User: What is the target, and where does the antibody sit on it?

Reply: It is a DUF2087 domain-containing protein from Rothia, possibly just one domain. The site combines a largely hydrophobic helical patch with neighbouring strands and polar loops. Every structure and outcome here is computed, not measured in an assay.

User: Here is the target sequence: MMDNVQNILPVIAALANGESREMYAKVIVQDVPKTPNYRDRKLLARLEAVRLIEKSEDGLWQVTEVFSDYLSLLKSAKNQVTDDVERFLVKGRVHTWPSRAQDKNALLRWILQKSIPASEQFSEREVNERIRRYTDDPALVRRYGVDHGILERDPATQIYRRI

And the starting antibody Fv: VH: QVQLQQSGPELVRPGASVKMSCKASGYTHTNLAIHWVKQRPGQALEWIGMIAASYDLFTLNQKFRGKATLNVDKSSNTAYMQLSSLTSEDSAVYYCARLLQGALYWGQGTTLTVSS VL: DIQMTQSPASLSASVGETVTITCRASENIKDQLTWYQQKQGKSPQLLVYNADQLEEGVPSRFSGSGSGTQFSLKINSLQPEDFGGYFCQHHYNGRVTFGGGTKLEVK

Here is the predicted structure of the unmutated complex.
């Protein structure tokens, strides 16, 4: 349940509702009636269902750590994508390009990200030399970057930069 | 059920700062929310502000901005209020209170006397 | 900002009389009004919450009424221990407003 980033959508949807958001604020400031009316119980149930709130041992409502949990999940998902691409490297270099387009595109983008920092400008020679750390065919990666809008090339100066 | 114990009386000079405490006992969850209230002798009650342990959320009465600073220590269930740049107008009883079920439940008060 | 106007500011009455104290809100606050008694030198004590709900242990001679913008606290057949201060309170999303208070004095 908490292993999928898409599971945050119901949390966002609950807080997009003004009445639910107001009830969430009442939980934060401990202003929930001991005997809530039917509407208040419905709002509390919605907030509990998405794990925004929980009952304490004393039966009082309190907020949870749900946002910290989702933040950790997002960080872990980003790291896993990076590690998955590295399975295509032998001693830090591309030996055989993946046949699946998704994997090939991910590897090409990873190489460009590692080779060409944002906010800097490079000559074509410099771009090729940086990419050559990862492949014997730097022109393939460089052309892919230009063709797919990852790199911008100035035709007058032959200067490259990352978009 | 929840008991609020406030720190003892304070006698301070003008221009100084003072920090008073409000400890909650009989409390078994992490959501402490404490209101602070001023009452000068023979005068009406003035709400100073509130602090909730959740998200360190606080709200101050605009009249007390720059005068009062609220803090909470979750581990000891203790709220603190600091008053700065004291004058004789700050001489009052200061209450902490917990909002529960639409009503405030009050501590015993802390008497502050600002005198040269 | 919601303002609470409490009246009268002071009231003289004898033991056995019935008195009424009022609070007026500047906006509709539904039933979100609370009444307190405060004896001299003491913390406030809860009397009535949610406009008309009597707190456990409070004598039945106390009653609250009203909704919207107009609220009343009634004390039937005053006892000697009922003399002191009274005030109303409104709260909303972490903010609190007090009425100006009423001093109930023996005639």
């Amino acid at each position: 349940m908490m292993d999928n980033v898409q599971n945050i959508l119901p949390v966002i949807a609950a807080l997009a509702n003004g009445e639910s958001r107001e009830m969430y604020a009442k939980v934060i400031v401990q202003d929930v009636p001991k005997t809530p009316n039917y509407r208040d119980r419905k709002l509390l149930a919605r907030l509990e269902a998405v794990r925004l709130i929980e009952k304490s041992e004393d039966g009082l409502w309190q907020v949870t750590e749900v946002f910290s949990d989702y933040l950790s999940l997002l960080k872990s998902a980003k790291n896993q994508v990076t590690d998955d691409v590295e399975r295509f490297l032998v001693k830090g270099r591309v030996h055989t390009w993946p046949s699946r387009a998704q994997d090939k595109n991910a590897l090409l983008r990873w190489i460009l990200q590692k080779s060409i920092p944002a906010s800097e400008q490079f000559s074509e020679r410099e771009v090729n030399e940086r990419i050559r750390r990862y492949t014997d065919d730097p022109a393939l990666v460089r052309r892919y970057g230009v063709d797919h809008g990852i790199l911008e090339r100035d035709p007058a100066t032959q200067i490259y930069r990352r978009i | 059920q929840v008991q609020l114990q406030q720190s003892g009386p304070e006698l301070v000079r003008p221009g100084a700062s003072v920090k008073m405490s409000c400890k909650a006992s009989g409390y078994t969850h992490t959501n402490l929310a404490i209101h602070w209230v001023k009452q000068r002798p023979g005068q009406a009650l003035e709400w100073i502000g509130m602090i909730a342990a959740s998200y360190d959320l606080f709200t101050l009465n605009q009249k007390f901005r720059g005068k009062a600073t609220l803090n909470v220590d979750k581990s000891s269930n203790t709220a603190y209020m600091q008053l700065s740049s004291l004058t004789s107008e700050d001489s009052a009883v200061y209450y902490c209170a917990r909002l529960l079920q639409g009503a405030l439940y009050w501590g015993q008060g802390t008497t502050l006397t600002v005198s040269s | 900002d919601i303002q609470m106007t409490q009246s009268p500011a002071s009231l003289s009455a004898s033991v056995g009389e019935t008195v009424t104290i009022t609070c007026r809100a500047s906006e509709n606050i539904k039933d979100q009004l609370t009444w307190y008694q405060q004896k001299q030198g003491k913390s406030p004590q809860l009397l009535v919450y949610n406009a008309d709900q009597l707190e456990e242990g409070v004598p039945s001679r106390f009653s609250g009424s009203g909704s919207g913008t107009q609220f009343s606290l009634k004390i039937n057949s005053l006892q000697p221990e009922d003399f002191g201060g009274y005030f109303c309170q409104h709260h909303y999303n972490g903010r609190v407003t007090f009425g100006g208070g009423t001093k109930l004095e023996v005639k």

How do they meet?

Reply: Numbering is sequential along each chain; antibody residues carry VH or VL, and unprefixed residues are the target's. CDR-H2 covers helical Y24, I28 and V29. CDR-H1 reaches Q30 and strand residue Q62, while CDR-H3 and CDR-L3 meet the loop bearing D31.

User: How does VH L57F+L99M compare with the starting design?

Reply: It is predicted to outperform it and becomes the current lead. In CDR-H2, VH L57 touches only I28, whereas phenylalanine covers V29 too. In CDR-H3, methionine gives up leucine's contact with D31 and grazes V29 and Q30. VH Y55 also gains V63. Broader hydrophobic coverage may help, though neither substitution is tested alone.

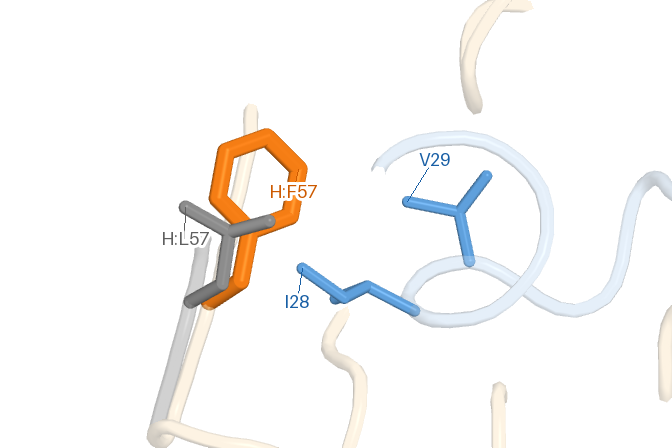
VH L57F beside I28 and V29, with the old side chain gray, the new one orange and target residues blue. Throughout, dashed lines are the polar contacts of just the one model drawn; the text goes by what most predictions agree on, which may be fewer bonds.

User: Does VH Y55R+L100H gain or lose affinity?

Reply: It loses a great deal of predicted affinity. In the current lead, VH Y55 hydrogen-bonds to Y24 and rests against Y24, I28 and V63, while VH L100 in CDR-H3 lies on L60. The candidate cannot be placed reliably, but charged or polar groups plausibly suit these greasy surfaces poorly.

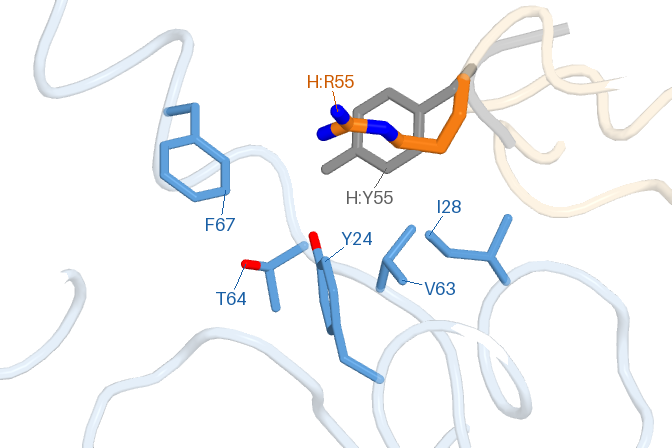
VH Y55R with Y24, I28, V63 and F67.

User: Is VH H29N better, worse or the same?

Reply: About the same, by prediction, so the current lead stays. This CDR-H1 histidine has no stable contact in the lead. Asparagine touches Q62 and the VH T30 backbone hydrogen-bonds to it, but VH Y55 loses V63, perhaps cancelling the gain.

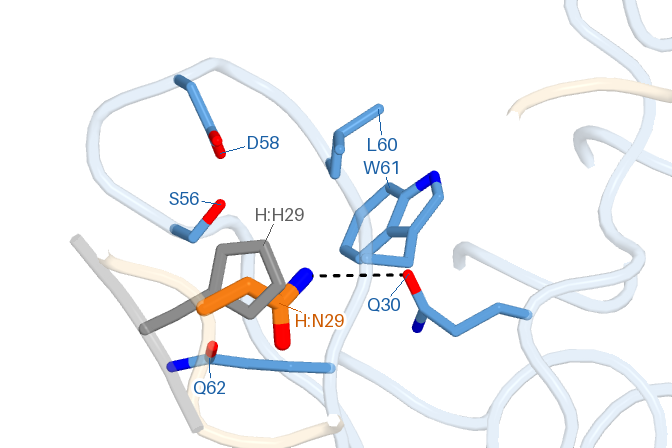
VH H29N near S56, D58 and Q62.

User: Where does VH Y55E + VL Y49E rank?

Reply: Below the current lead in predicted binding. Glutamate at VH 55 keeps only I28, losing Y24 and V63. At framework position VL 49, a salt bridge to K34 replaces tyrosine's hydrogen bond and packing there. The charge pair apparently cannot make up for the lost aromatic contacts.

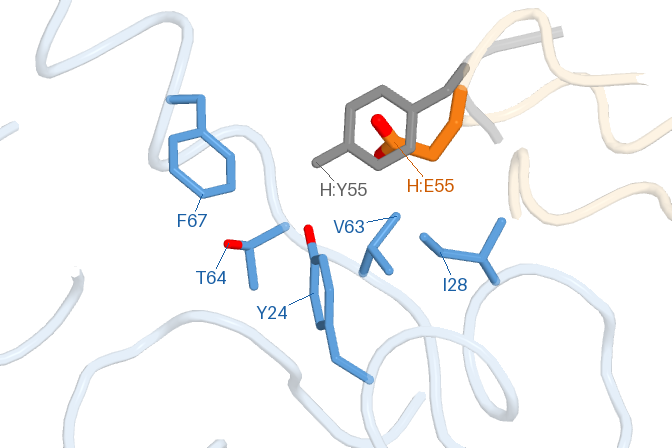
VH Y55E with Y24, I28 and V63.

User: How does VH N31L+L100Q compare?

Reply: It is predicted to fall short. VH N31, in CDR-H1, hydrogen-bonds to the backbone of V27 and W61 and touches Q30 and Q62; leucine cannot make those bonds and holds no lasting contact. Glutamine at VH 100 still meets L60. VH Y27 gains D58, while VH Y55 loses packing against Y24. The missing backbone bonds are a likely cause.

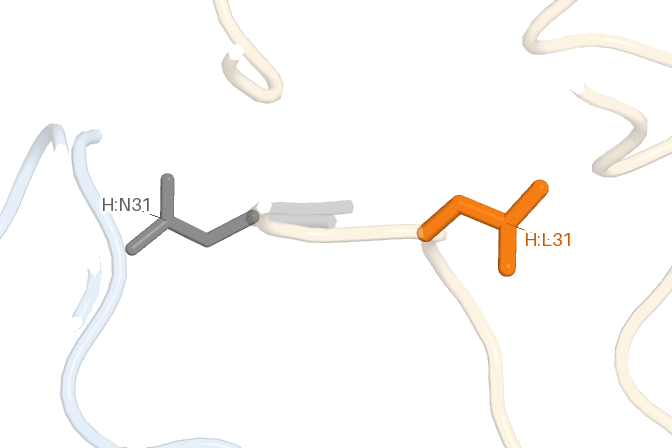
VH N31L, with the old binder laid onto the new pose and no target residue close enough to draw.

User: Does VL N93Y+G94W gain or lose?

Reply: It loses predicted affinity. In CDR-L3, VL N93 makes a backbone hydrogen bond with D31, and VL G94 skims V29 and D31. No dependable pose emerges for the candidate; two large rings may crowd this turn.

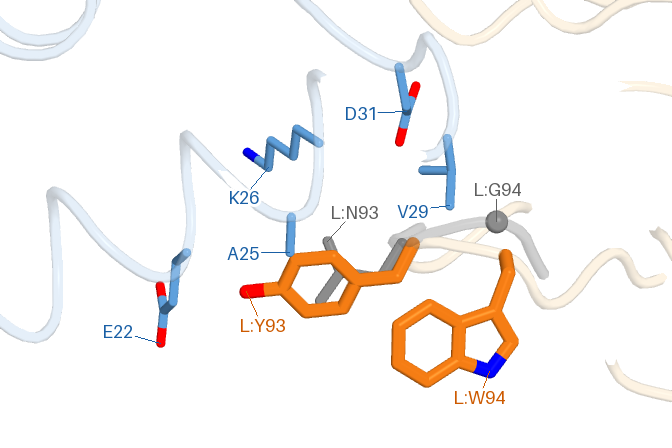
VL N93Y+G94W near E22, K26, V29 and D31.

User: Is VH N31Q better, worse or the same?

Reply: Better, in the prediction, and it becomes the current lead. Glutamine trades asparagine's backbone partners, V27 and W61, for the backbone of V63, and lies against Q62 and V63. One extra methylene seems to bring the amide to a better spot on the strand.

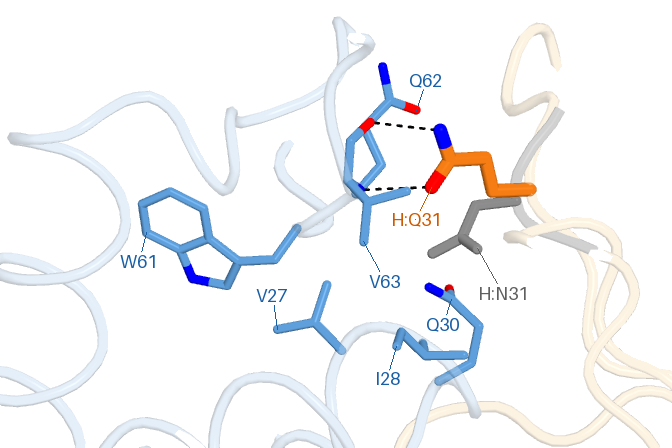
VH N31Q among V27, W61, Q62 and V63.

User: Where does VL D31K rank?

Reply: Below the current lead, as modelled. Neither residue at this CDR-L1 position steadily touches the target, so contacts do not explain the loss from this charge reversal.

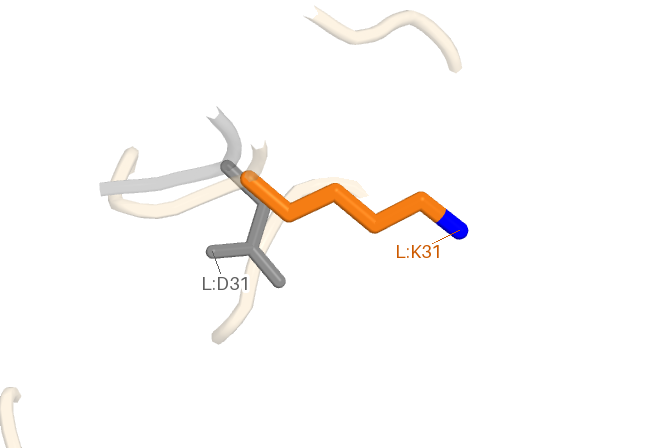
VL D31K, with no target residue close enough to draw.

User: How does VH T30Q+S54K compare?

Reply: It is predicted to fall far short. VH T30 in CDR-H1 only brushes Q62, and VH S54 in CDR-H2 sits against I28. The candidate's placement is uncertain, though a long, charged lysine may fit badly beside hydrophobic I28.

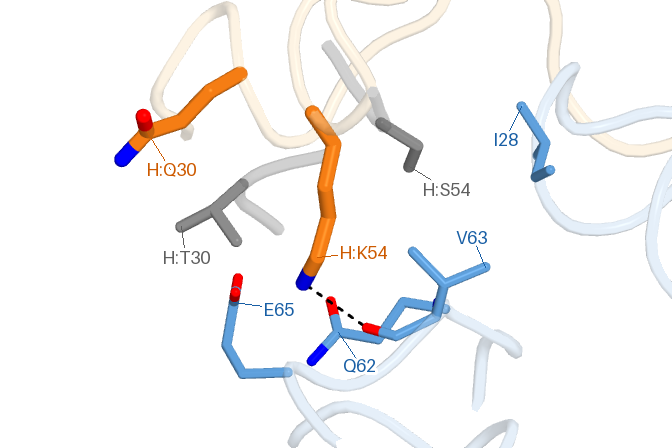
VH T30Q+S54K near I28, Q62, V63 and E65.

User: Does VH Y55D + VL G94S gain or lose?

Reply: It loses heavily in predicted affinity, with no trustworthy pose. Short, charged aspartate replaces the ring covering Y24, I28 and V63, while serine adds a side chain near V29. Either could contribute.

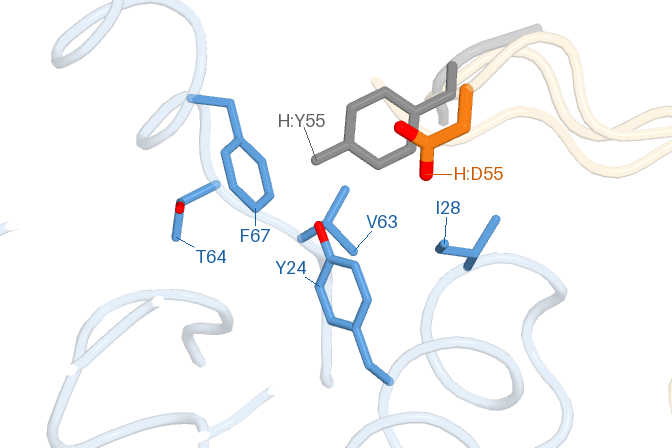
VH Y55D with Y24, I28 and V63.

User: Is VH Y55F better, worse or the same?

Reply: Essentially the same in predicted binding, so it is not adopted. Phenylalanine loses the hydrogen bond to Y24 but keeps packing against Y24, I28 and V63, and adds F67. The ring appears to matter more than the hydroxyl.

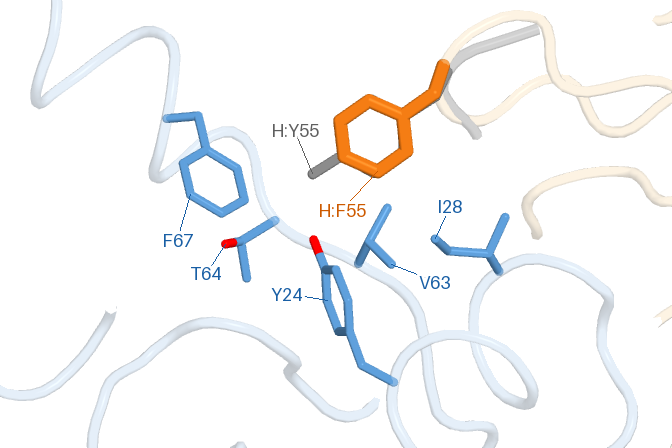
VH Y55F with Y24, I28, V63 and F67.

User: Where does VL G94S alone rank?

Reply: Below the current lead, by prediction. Serine grazes V29 just as glycine does, so contacts offer no explanation. The turn may need glycine's backbone freedom.

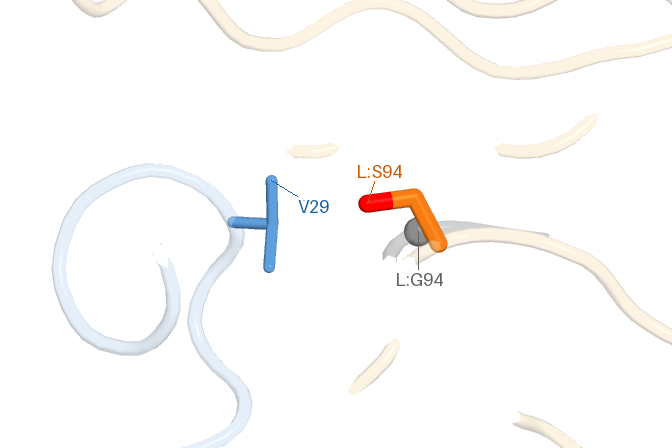
VL G94S beside V29.

User: How does VH R98F+G102E + VL G94I compare?

Reply: It is predicted to fall short. In CDR-H3, phenylalanine loses arginine's faint contact with L60, and glutamate touches P33 but lacks glycine's backbone hydrogen bond to D31. VL I94 settles against V29, and VH Y27 gains L60. Replacing two loop glycines may cost more than the added packing returns.

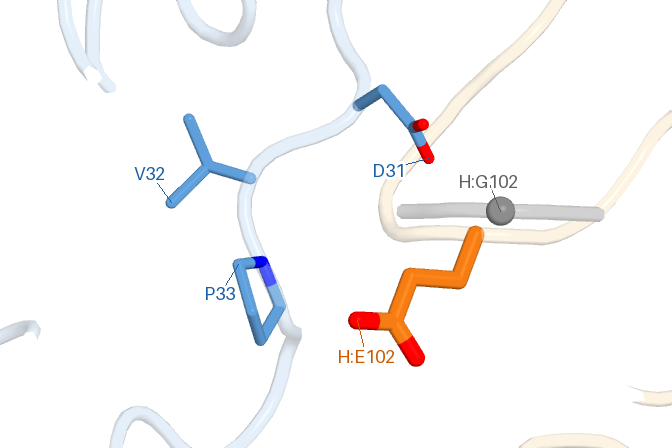
VH G102E near the target's D31, V32 and P33.

User: Does VH S54A+Y55F + VL V96A gain or lose?

Reply: It gains predicted affinity and becomes the current lead. Alanine at VH 54 adds V63 to serine's contact with I28, and VH F55 keeps the ring's packing without the hydrogen bond. VH A52 loses I28. Neither residue at VL 96, in CDR-L3, has a stable contact. Since VH Y55F alone is neutral, the gain may come from either alanine or from the combination.

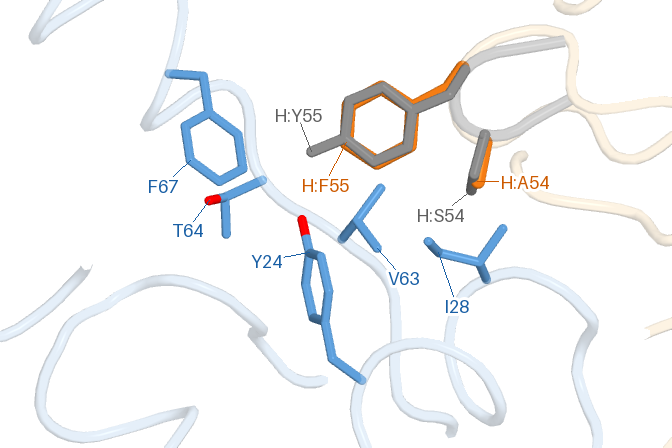
VH S54A+Y55F with Y24, I28 and V63.

User: Is VH Q31Y+A54F better, worse or the same?

Reply: Much worse, as predicted. Tyrosine still touches V63 and gains hydrogen bonds to Q30 and E65, but loses glutamine's bond to the V63 backbone. VH F54 now covers Y24, I28 and V63, while VH F55 loses all three. The new ring seems to displace its neighbour.

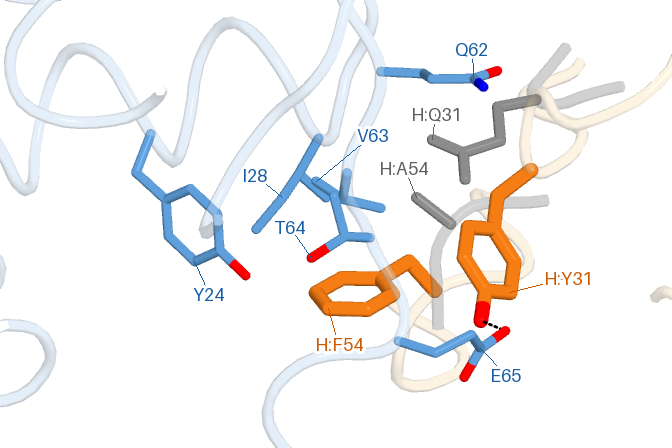
VH Q31Y+A54F near Y24, I28, V63 and E65.

User: Where does VH H29S+L100I rank?

Reply: Above the current lead in predicted binding, and it takes over. Serine hydrogen-bonds to Q62, where histidine has no firm contact, and isoleucine preserves leucine's packing against L60. VH T28 gains D58, VH A52 regains I28, and VH G102 bonds backbone to backbone with Q30. The loops seem to seat more closely, though the credit cannot be divided.

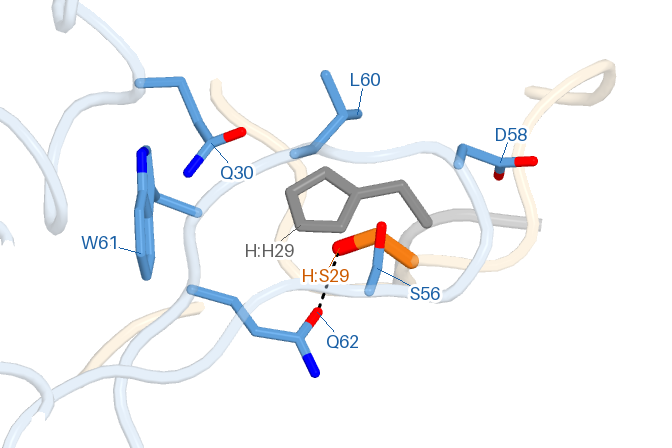
VH H29S near D58, L60 and Q62.

User: How does VL G94A+A96V compare?

Reply: It is predicted to fall far short, so the current lead stays. Alanine presses on V29, which glycine only skims, and VL 96 remains without steady contact. The heavy chain's contacts shift: it gains some with Q30 and P33, but VH Y27 loses D58, VH A52 loses I28 and VH M99 loses Q30. Earlier leads tolerate VL V96, so losing the glycine is the likelier cause, though unproven.

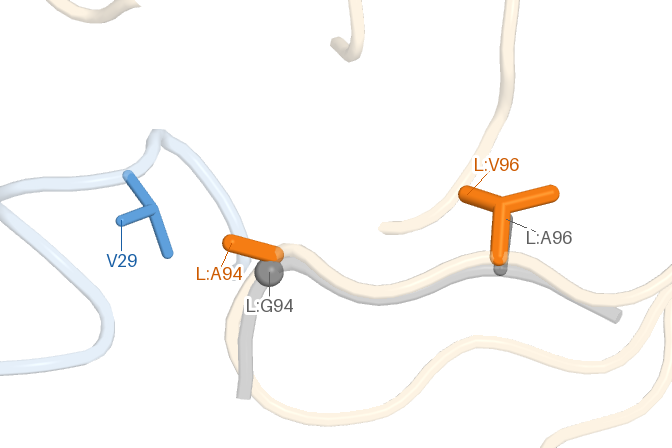
VL G94A+A96V near V29.

User: Which design is best overall?

Reply: The one carrying VH H29S+N31Q+S54A+Y55F+L57F+L99M+L100I + VL V96A. Its predicted binding is far better than the start's, with a confidently modelled interface.

Its sequence is: VH: QVQLQQSGPELVRPGASVKMSCKASGYTSTQLAIHWVKQRPGQALEWIGMIAAAFDFFTLNQKFRGKATLNVDKSSNTAYMQLSSLTSEDSAVYYCARMIQGALYWGQGTTLTVSS VL: DIQMTQSPASLSASVGETVTITCRASENIKDQLTWYQQKQGKSPQLLVYNADQLEEGVPSRFSGSGSGTQFSLKINSLQPEDFGGYFCQHHYNGRATFGGGTKLEVK

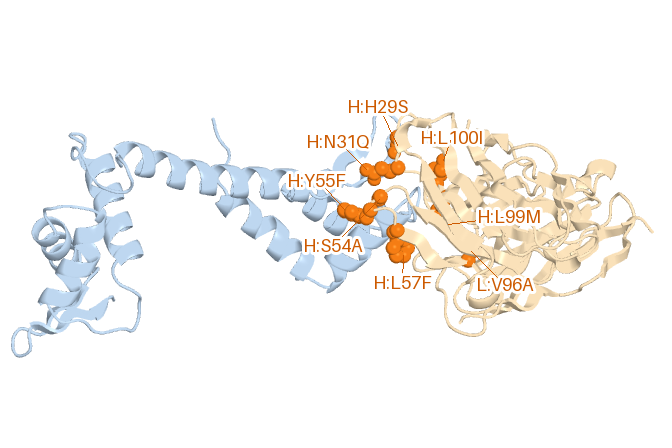
The final complex, with the target pale blue, the binder pale orange and side chains that differ from the start as orange spheres.

User: What does this target want from a binder?

Reply: The predictions favor aromatic rings at VH 55 and 57 over the Y24, I28, V29 and V63 patch, with a small residue at VH 54. Along the strand they favor polar partners: glutamine at VH 31 for the V63 backbone and, less certainly, serine at VH 29 for Q62. The best design also sets an aliphatic VH 100 against L60, bonds the CDR-H3 backbone to Q30, and keeps VL H91 on D31 and VL Y49 on K34.

They disfavor charge at VH 55, bulk at VH 54, and leucine or tyrosine at VH 31, although those substitutions all come paired with others. Glycine appears worth keeping at VL 94, where every candidate that replaces it is predicted to bind more weakly.